# Mutating a nanobody against UPF0102 protein ADICEAN_00694

The target is UPF0102 protein ADICEAN_00694 from Cytophagales: MQDKQATGKLGESLAAELLEQKGFRILARNYRLRRAEIDLIAASDRLLLFVEVKTRRGDPTFGYPEEAVDRKKAARITGAAGYYIEKTDWKGAVRFDIIAVQLAARAGMPAQLHHFEDAFY

The starting nanobody, numbered sequentially rather than by an antibody scheme: ELQLVESGGGLVQAGGSLTVSCAASGDVFSRGISGWSRQAPGKERELVAEIDRDGDTDYADTVKGRFTISRDNAKNTLYLQMNSLKPEDTAMYYCAAFSISRRKYSAHWGQGTQVTVSG

Co-folded model of the target and the binder:
Amino acid sequence: MQDKQATGKLGESLAAELLEQKGFRILARNYRLRRAEIDLIAASDRLLLFVEVKTRRGDPTFGYPEEAVDRKKAARITGAAGYYIEKTDWKGAVRFDIIAVQLAARAGMPAQLHHFEDAFY
Amino acid sequence: ELQLVESGGGLVQAGGSLTVSCAASGDVFSRGISGWSRQAPGKERELVAEIDRDGDTDYADTVKGRFTISRDNAKNTLYLQMNSLKPEDTAMYYCAAFSISRRKYSAHWGQGTQVTVSG
């Protein structure tokens, strides 16, 4: 099944597992505020992450370029993050990350994940 | 310490207009997201309008077409022009600025200015 919606959910699940392996707890998935959506929100003791997940299937052309979040999306994400920080009274540091997920063309093949810390703001 | 001070609130008749302002003690509105929220008695604080560092704006559905957010970076001031006011717009209006520097996130809120719409 090559459903784009299912592909995105698989990528988000793999990104969440990567974050958990790194010691973060997943606090929210697909957090929506007005025109913004934050794919994953995760935290450790002192660090709150707002994560954009970029999922691709098939053969990556010319390597794995760092996926940029365009300026408009970055502004929307940081605005929604501000509301979340205030609503939850978060006192620690924050960071905005990208996790790139490259799914294999065939099911059952290993995915490749690249975690770009402090990737936008 | 960065301070945000709202002003311009008051009593206004339904259908009227009012501008509220937010003066910042430093350069904050050019560096991230700024905006206005409101809180009516017994209700949760509601995001009303925001403006990003590029000047692009977004509004709650309940105020689209009636309210306009703007800023003057040279004066460190954020504005909310409110037209066609309704009694349900009655609330305490808060200015906020969110700045991101390295791995630090800072949120700054003013103390609020009351807007009361009668009639």
């Amino acid at each position: 099944m090559q459903d784009k919606q299912a592909t995105g959910k698989l990528g988000e699940s793999l990104a969440a597992e990567l974050l958990e392996q790194k010691g973060f707890r997943i606090l929210a998935r697909n957090y929506r505020l007005r025109r913004a959506e934050i794919d994953l929100i995760a935290a450790s003791d002192r660090l709150l992450l707002f994560v954009e997940v970029k999922t691709r299937r098939g053969d990556p052309t010319f390597g794995y370029p760092e996926e940029a979040v365009d300026r408009k999306k970055a502004a929307r994400i940081t605005g929604a993050a501000g509301y979340y920080i205030e609503k939850t009274d978060w006192k620690g540091a924050v960071r905005f990350d990208i996790i790139a997920v490259q799914l294999a063309a065939r099911a059952g093949m290993p995915a490749q994940l690249h975690h770009f810390e402090d990737a936008f703001y | 310490e960065l301070q945000l001070v709202e002003s311009g609130g008051g009593l206004v008749q339904a259908g009227g207009s009012l501008t509220v302002s937010c003066a910042a003690s430093g350069d904050v509105f050019s560096r991230g997201i700024s905006g206005w929220s409101r809180q009516a008695p017994g209700k949760e604080r509601e995001l009303v309008a925001e403006i990003d560092r590029d000047g692009d704006t977004d509004y709650a559905d309940t105020v689209k077409g009636r309210f306009t957010i703007s800023r003057d970076n040279a004066k460190n001031t954020l504005y909310l022009q409110m037209n066609s006011l309704k009694p349900e717009d009655t609330a305490m209006y808060y200015c906020a600025a969110f700045s991101i520097s390295r791995r630090k996130y800072s949120a700054h809120w003013g103390q609020g200015t009351q807007v009361t719409v009668s009639g």

All structures and effects on binding here are a model's informed guesses, and none has been measured.

## CDR2 and the central CDR3 positions

The design with Glu50Arg and Asp52Phe in CDR2 is predicted to be a worse binder than the parent sequence, meaning the best design so far, here the starting nanobody. In the parent, binder Glu50 only grazes target Arg34 and Gly79, while binder Asp52 rests against Ala75 on a target helix. The mutant cannot be placed reliably on the target, so there are no new contacts to read. Neither mutation can be blamed alone, and both are dropped.

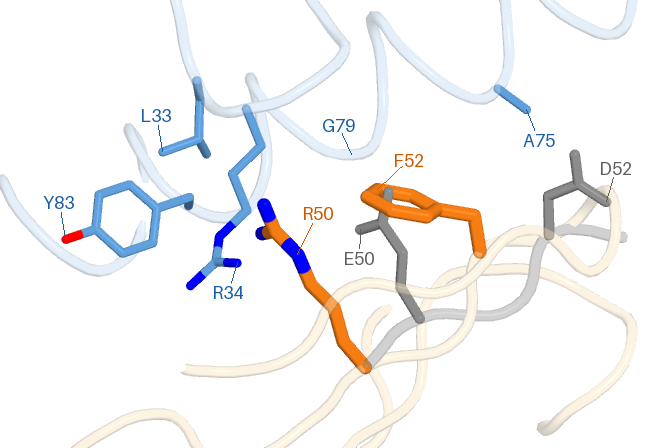
Glu50Arg and Asp52Phe, with old side chains in gray, new ones in orange, and target Leu33, Arg34, Ala75, Gly79 and Tyr83 in blue. Throughout, dashed lines are the polar contacts of just the one model drawn; only those that persist from model to model count as bonds in the text.

Modelling places Phe98Lys, in CDR3, about level with the parent sequence. The phenylalanine lies against target Gly82, where the lack of a side chain lets a ring approach the helix. Lysine only skims target Gly79, Tyr83 and Glu86. Binder Ile33 also leaves target Gly79, and backbone hydrogen bonds to target Arg34 and Gly82 disappear. The contacts do not explain why these losses cost so little. Phe98 stays.

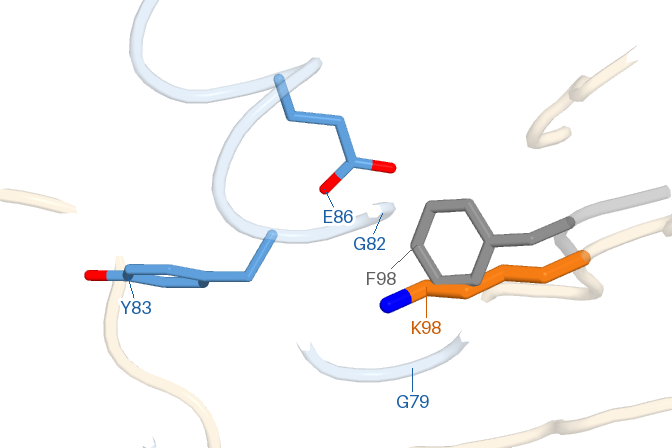
Phe98Lys with target Gly79, Gly82, Tyr83 and Glu86.

Arg103Glu, also in CDR3, is probably indistinguishable from the parent sequence in predicted binding. Binder Arg103 sits near target Arg95, putting two positive charges together. Glutamate removes that pairing but finds no lasting partner, and binder Asp58 loses its packing and backbone hydrogen bond with target Arg34. Any relief from repulsion may be small or offset by those losses, and the mutation is not kept.

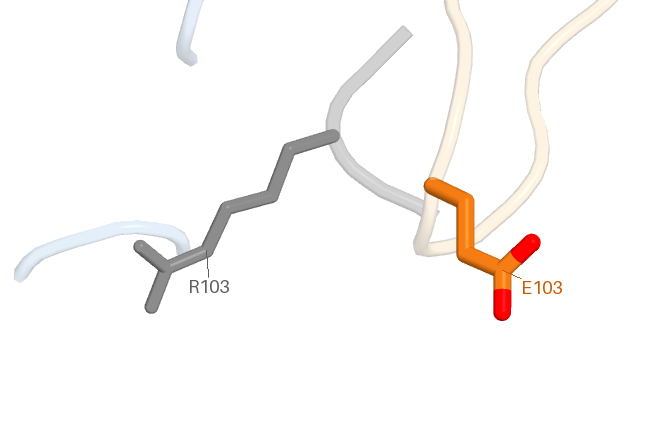
Arg103Glu, with the old binder laid onto the new pose and no target residue near enough to draw.

The design combining Asp58Glu in CDR2 with Arg102Tyr in CDR3 is expected to bind less well than the parent sequence. Binder Asp58 forms salt bridges with Arg34 and Arg35 in a target loop, whereas binder Arg102 hardly reaches target Asp118. The mutant has no dependable modelled complex. Glutamate keeps the charge but adds a carbon, which might misplace the carboxylate, though the tyrosine could also be responsible. Neither is carried forward.

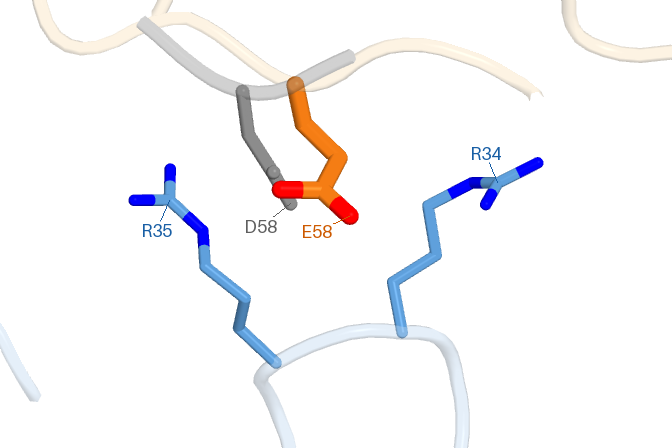
Asp58Glu with target Arg34 and Arg35.

The prediction for Phe98Tyr puts it below the parent sequence. The binder's ring, which lay against target Gly82, gains only a hydroxyl, yet the model no longer settles on a binding arrangement. Since lysine is tolerated here, polarity alone is an unlikely cause. Perhaps a flexible chain can turn its polar end away, while a rigid ring holds the hydroxyl where it fits poorly. Phenylalanine remains.

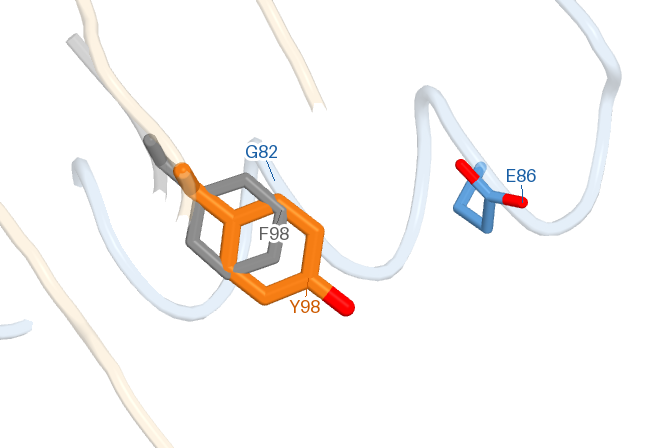
Phe98Tyr with target Gly82 and Glu86.

## The CDR3 tip and the target's C-terminal tail

Ser101Arg together with Arg103Gly is predicted to bind far more tightly than the parent sequence. Binder position 101 has no steady target contact as either serine or arginine. At binder position 103, the positive charge near target Arg95 is gone, and glycine lightly brushes target Asp118, Phe120 and Tyr121.

Contacts also shift well beyond CDR3. Binder Ser37 now meets target Tyr83, binder Arg53 lies against target Arg71, and binder Lys64 comes near the similarly charged target Arg34. Binder Ile33 leaves target Gly79, and binder Asp58 loses its packing and backbone hydrogen bond with target Arg34.

Removing the positive charge at 103 was not enough with glutamate, so glycine's small size or backbone freedom may let the nanobody seat differently. Neither mutation is tested alone, however, so the credit belongs to the pair. Both enter the parent sequence.

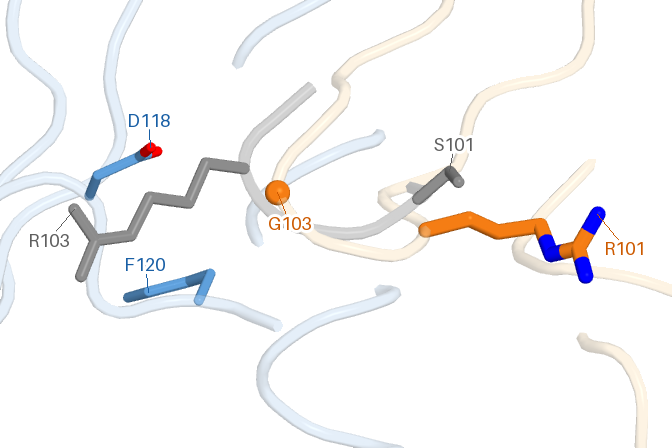
Ser101Arg and Arg103Gly with target Asp118 and Phe120, the old binder laid onto the new pose.

## The CDR2 aspartates and the target's basic patch

The Asp52Tyr design is modelled as a far worse binder than the updated parent sequence. In that parent, binder Asp52 forms a salt bridge with target Lys72, and with tyrosine no trustworthy placement emerges. The likely cost is a lost charge pair, added bulk, or both. The earlier design containing Asp52Phe points the same way, although it had a second mutation and different starting contacts. Asp52 is retained.

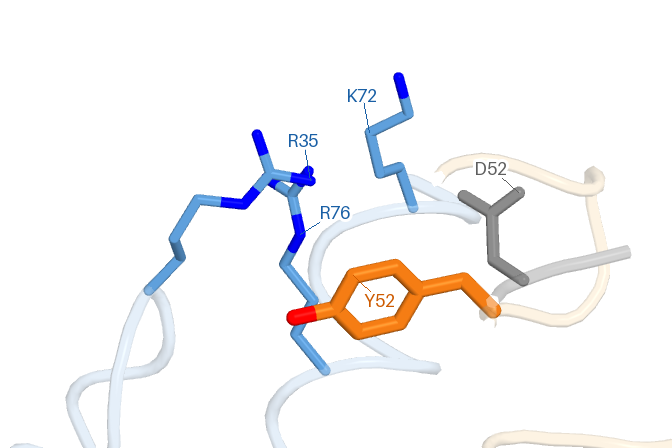
Asp52Tyr with target Arg35, Lys72 and Arg76.

Computed binding for Asp58Asn falls far below that of the parent sequence. Asparagine is about the size of aspartate and still rests against target Arg35, but the salt bridges to target Arg34 and Arg35 give way to a hydrogen bond with the latter. Binder Lys64 also moves away from target Arg34, which evidently does not compensate. With shape so nearly preserved, the negative charge appears to be what matters, and Asp58 stays.

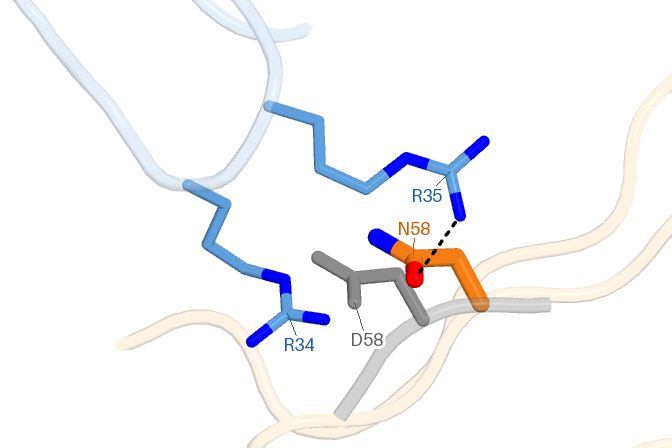
Asp58Asn with target Arg34 and Arg35.

## CDR3 and the surface around target Phe96

Ile100Val probably makes no difference to predicted binding relative to the parent sequence. Binder Ile100 sits against target Thr78, Phe96 and Phe120, a largely nonpolar patch where helix, strand and tail meet. Valine is one carbon smaller but reaches the same residues, which fits the unchanged result. It is not adopted.

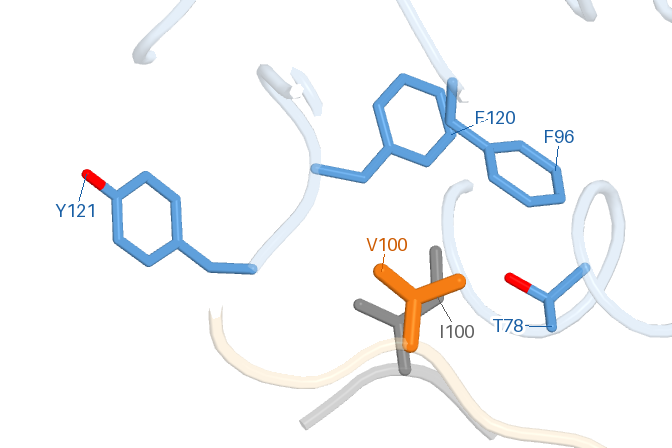
Ile100Val with target Thr78, Phe96, Phe120 and Tyr121.

The model ranks Ile100Ser roughly level with the parent sequence. The small, polar serine gives up isoleucine's contacts and lies against target Tyr121 instead. Binder Gly103 gains a backbone hydrogen bond to target Asp118, while binder Arg45 stops packing against target Glu86. The new contacts along the tail may make up for the lost nonpolar ones. The parent is unchanged.

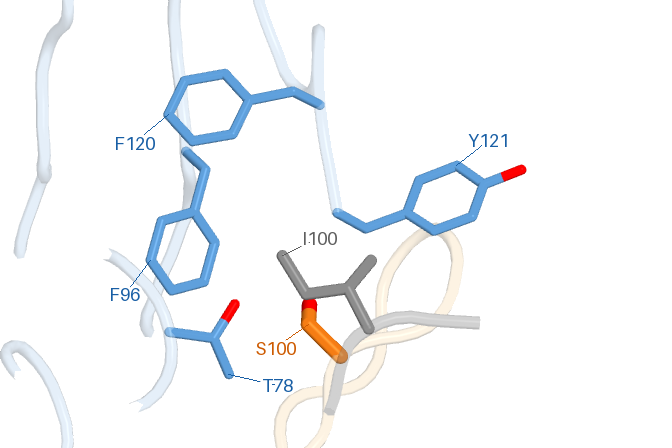
Ile100Ser with target Thr78, Phe96, Phe120 and Tyr121.

The Ile100Leu design is predicted to be a better binder than the parent sequence. Leucine touches the same target residues, Thr78, Phe96 and Phe120, and binder Arg45 again loses its packing against target Glu86, so the contacts alone do not explain the gain. Leucine branches one carbon farther from the backbone than isoleucine or valine and may fit the aromatic rings more comfortably. Given that serine is tolerated, this looks like a reward for shape at a forgiving position. Leu100 joins the parent sequence.

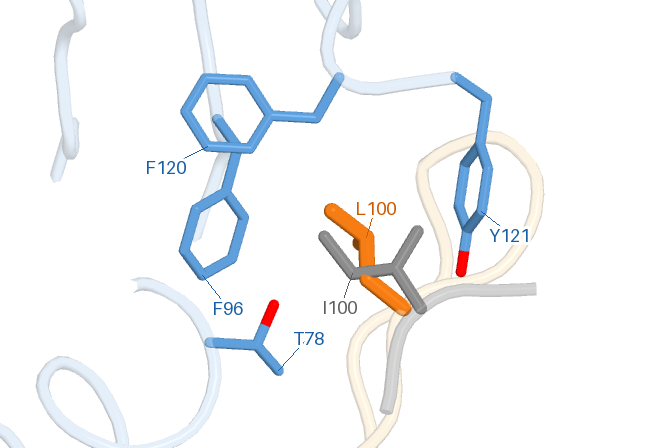
Ile100Leu with target Thr78, Phe96, Phe120 and Tyr121.

Arg102Gly comes out about even with this new parent sequence in the prediction. Both residues make only glancing contact with target Tyr121. Removing the whole side chain changes little, which suggests that binder Arg102 contributes little to the interface. With no gain from glycine, arginine stays.

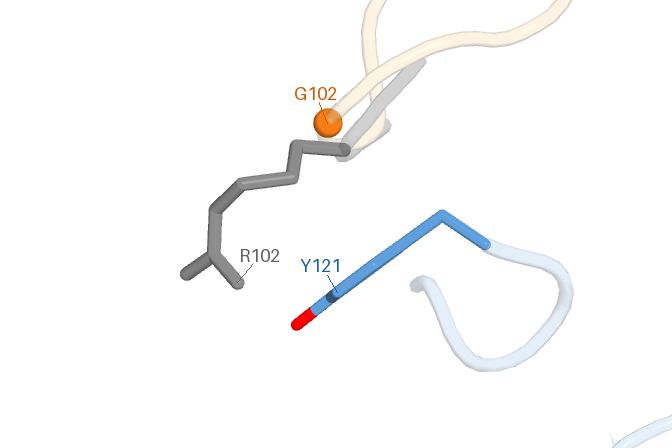
Arg102Gly with target Tyr121.

Tyr105Lys is expected to bind far more loosely than the parent sequence. Binder Tyr105 lays its ring against target Thr78, Ile85 and Phe96 and hydrogen bonds to the backbone of target Thr78 and Gly82. With lysine, the model finds no convincing complex. A flexible, charged chain is presumably a poor substitute for a broad ring on this nonpolar surface, though this mutation removes the ring and the hydroxyl at once. It is discarded.

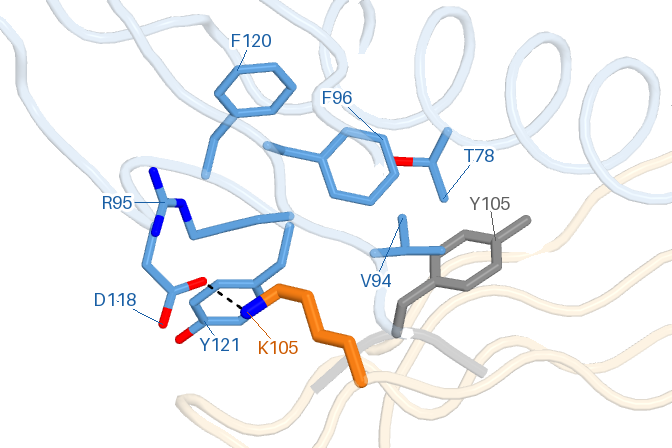
Tyr105Lys with target Thr78, Val94, Arg95, Phe96, Asp118, Phe120 and Tyr121.

## CDR2 beside target Arg35

The design with Glu50Asp and Thr57Ile is modelled to be about as good a binder as the parent sequence. Neither acid at binder position 50 holds a steady target contact, and binder position 57 only grazes target Arg35 with either side chain. Nearby, binder Asp56 gains a salt bridge to target Arg76 while binder Asp54 loses one to target Lys72. That looks like an even trade within the basic patch, and neither mutation is kept.

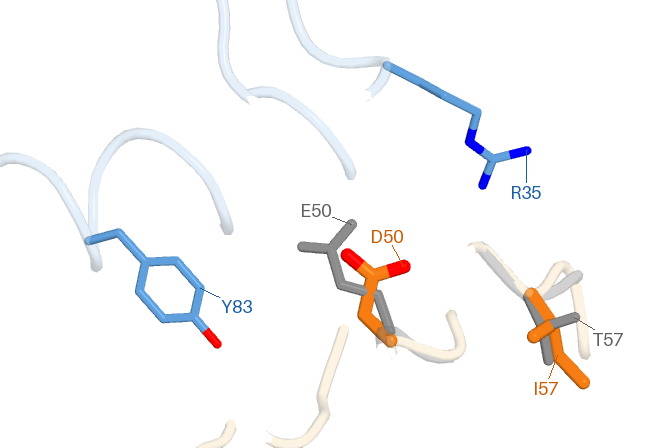
Glu50Asp and Thr57Ile with target Arg35 and Tyr83.

## The target's nonpolar patch and arginine loop

Modelling puts Tyr105Phe about level with the parent sequence. Without the hydroxyl, the hydrogen bonds to the target backbone vanish, but the ring still covers target Thr78, Ile85 and Phe96 and also reaches target Val94. Read alongside the lysine result, this suggests that ring packing matters more here than the hydrogen bonds. Tyr105 remains in the parent.

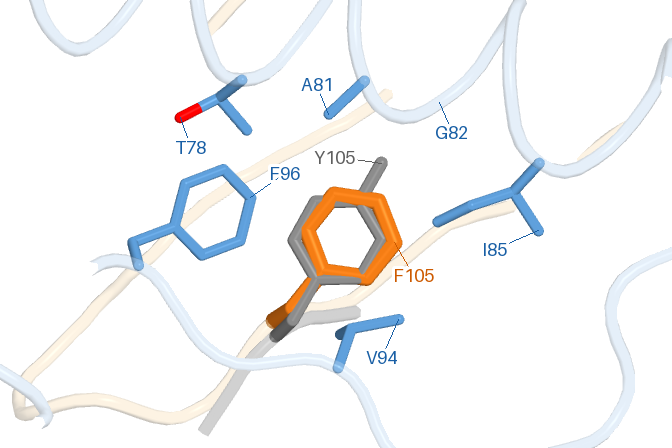
Tyr105Phe with target Thr78, Ala81, Gly82, Ile85, Val94 and Phe96.

Asp58Ala combined with Leu100Pro gives far weaker predicted binding than the parent sequence. Alanine still touches target Arg35 but cannot form the salt bridges to target Arg34 and Arg35. Proline keeps contact with target Thr78 and exchanges target Phe96 and Phe120 for Tyr121. Binder Arg102 also settles against target Tyr121, and binder Ile33 leaves target Ala75. The asparagine result suggests that losing the charge at 58 could be enough to explain the drop, but proline may also distort CDR3, and this design cannot separate the two. Both are dropped.

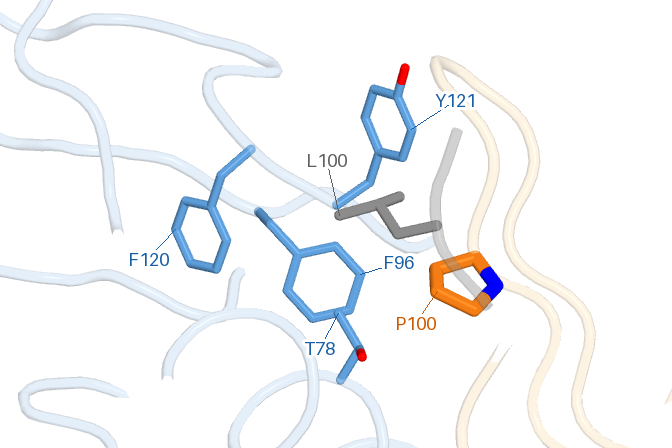
Leu100Pro with target Thr78, Phe96, Phe120 and Tyr121.

## The whole interface

The best design overall carries Ile100Leu, Ser101Arg and Arg103Gly. It is predicted to bind far better than the starting nanobody, and its interface is modelled with confidence.

Its sequence is: ELQLVESGGGLVQAGGSLTVSCAASGDVFSRGISGWSRQAPGKERELVAEIDRDGDTDYADTVKGRFTISRDNAKNTLYLQMNSLKPEDTAMYYCAAFSLRRGKYSAHWGQGTQVTVSG

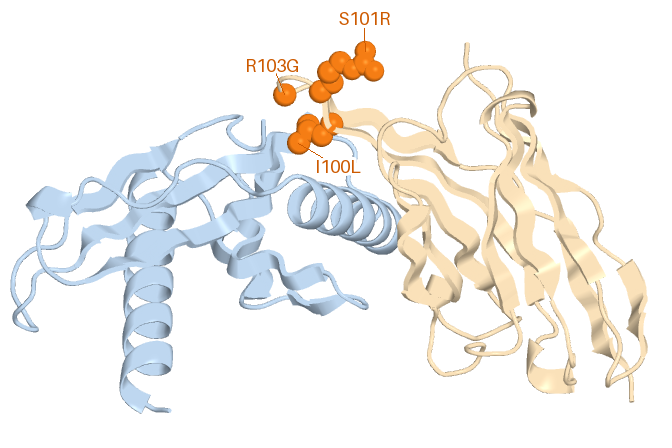
The final complex, with the target in pale blue, the binder in pale orange, and side chains that differ from the start as orange spheres.

Opposite the target's basic patch of Arg34, Arg35, Arg71 and Lys72, the predictions favor short, acidic side chains in CDR2. Binder Asp52, Asp54, Asp56 and Asp58 all form salt bridges there. Single mutations support Asp52 and Asp58, while the case for the other two rests on modelled contacts alone.

Against the target's helix and the patch around its Phe96, the predictions favor nonpolar packing from CDR3: phenylalanine at 98, leucine at 100, and tyrosine or phenylalanine at 105. Lysine at 98 and valine or serine at 100 are tolerated in place of the starting residues but bring no gain. At the CDR3 tip, Arg101 and Gly103 are favored as a pair, and binder positions 50, 57 and 102 appear to allow some variation. Binder framework residues Ser37, Arg45, Leu47 and Trp109 complete the modelled interface around target Tyr83 and Glu86, though none is tested by mutation.

The predictions argue against neutralizing binder Asp58, putting a bulky aromatic at 52, adding a hydroxyl to the ring at 98, or replacing the ring at 105 with lysine.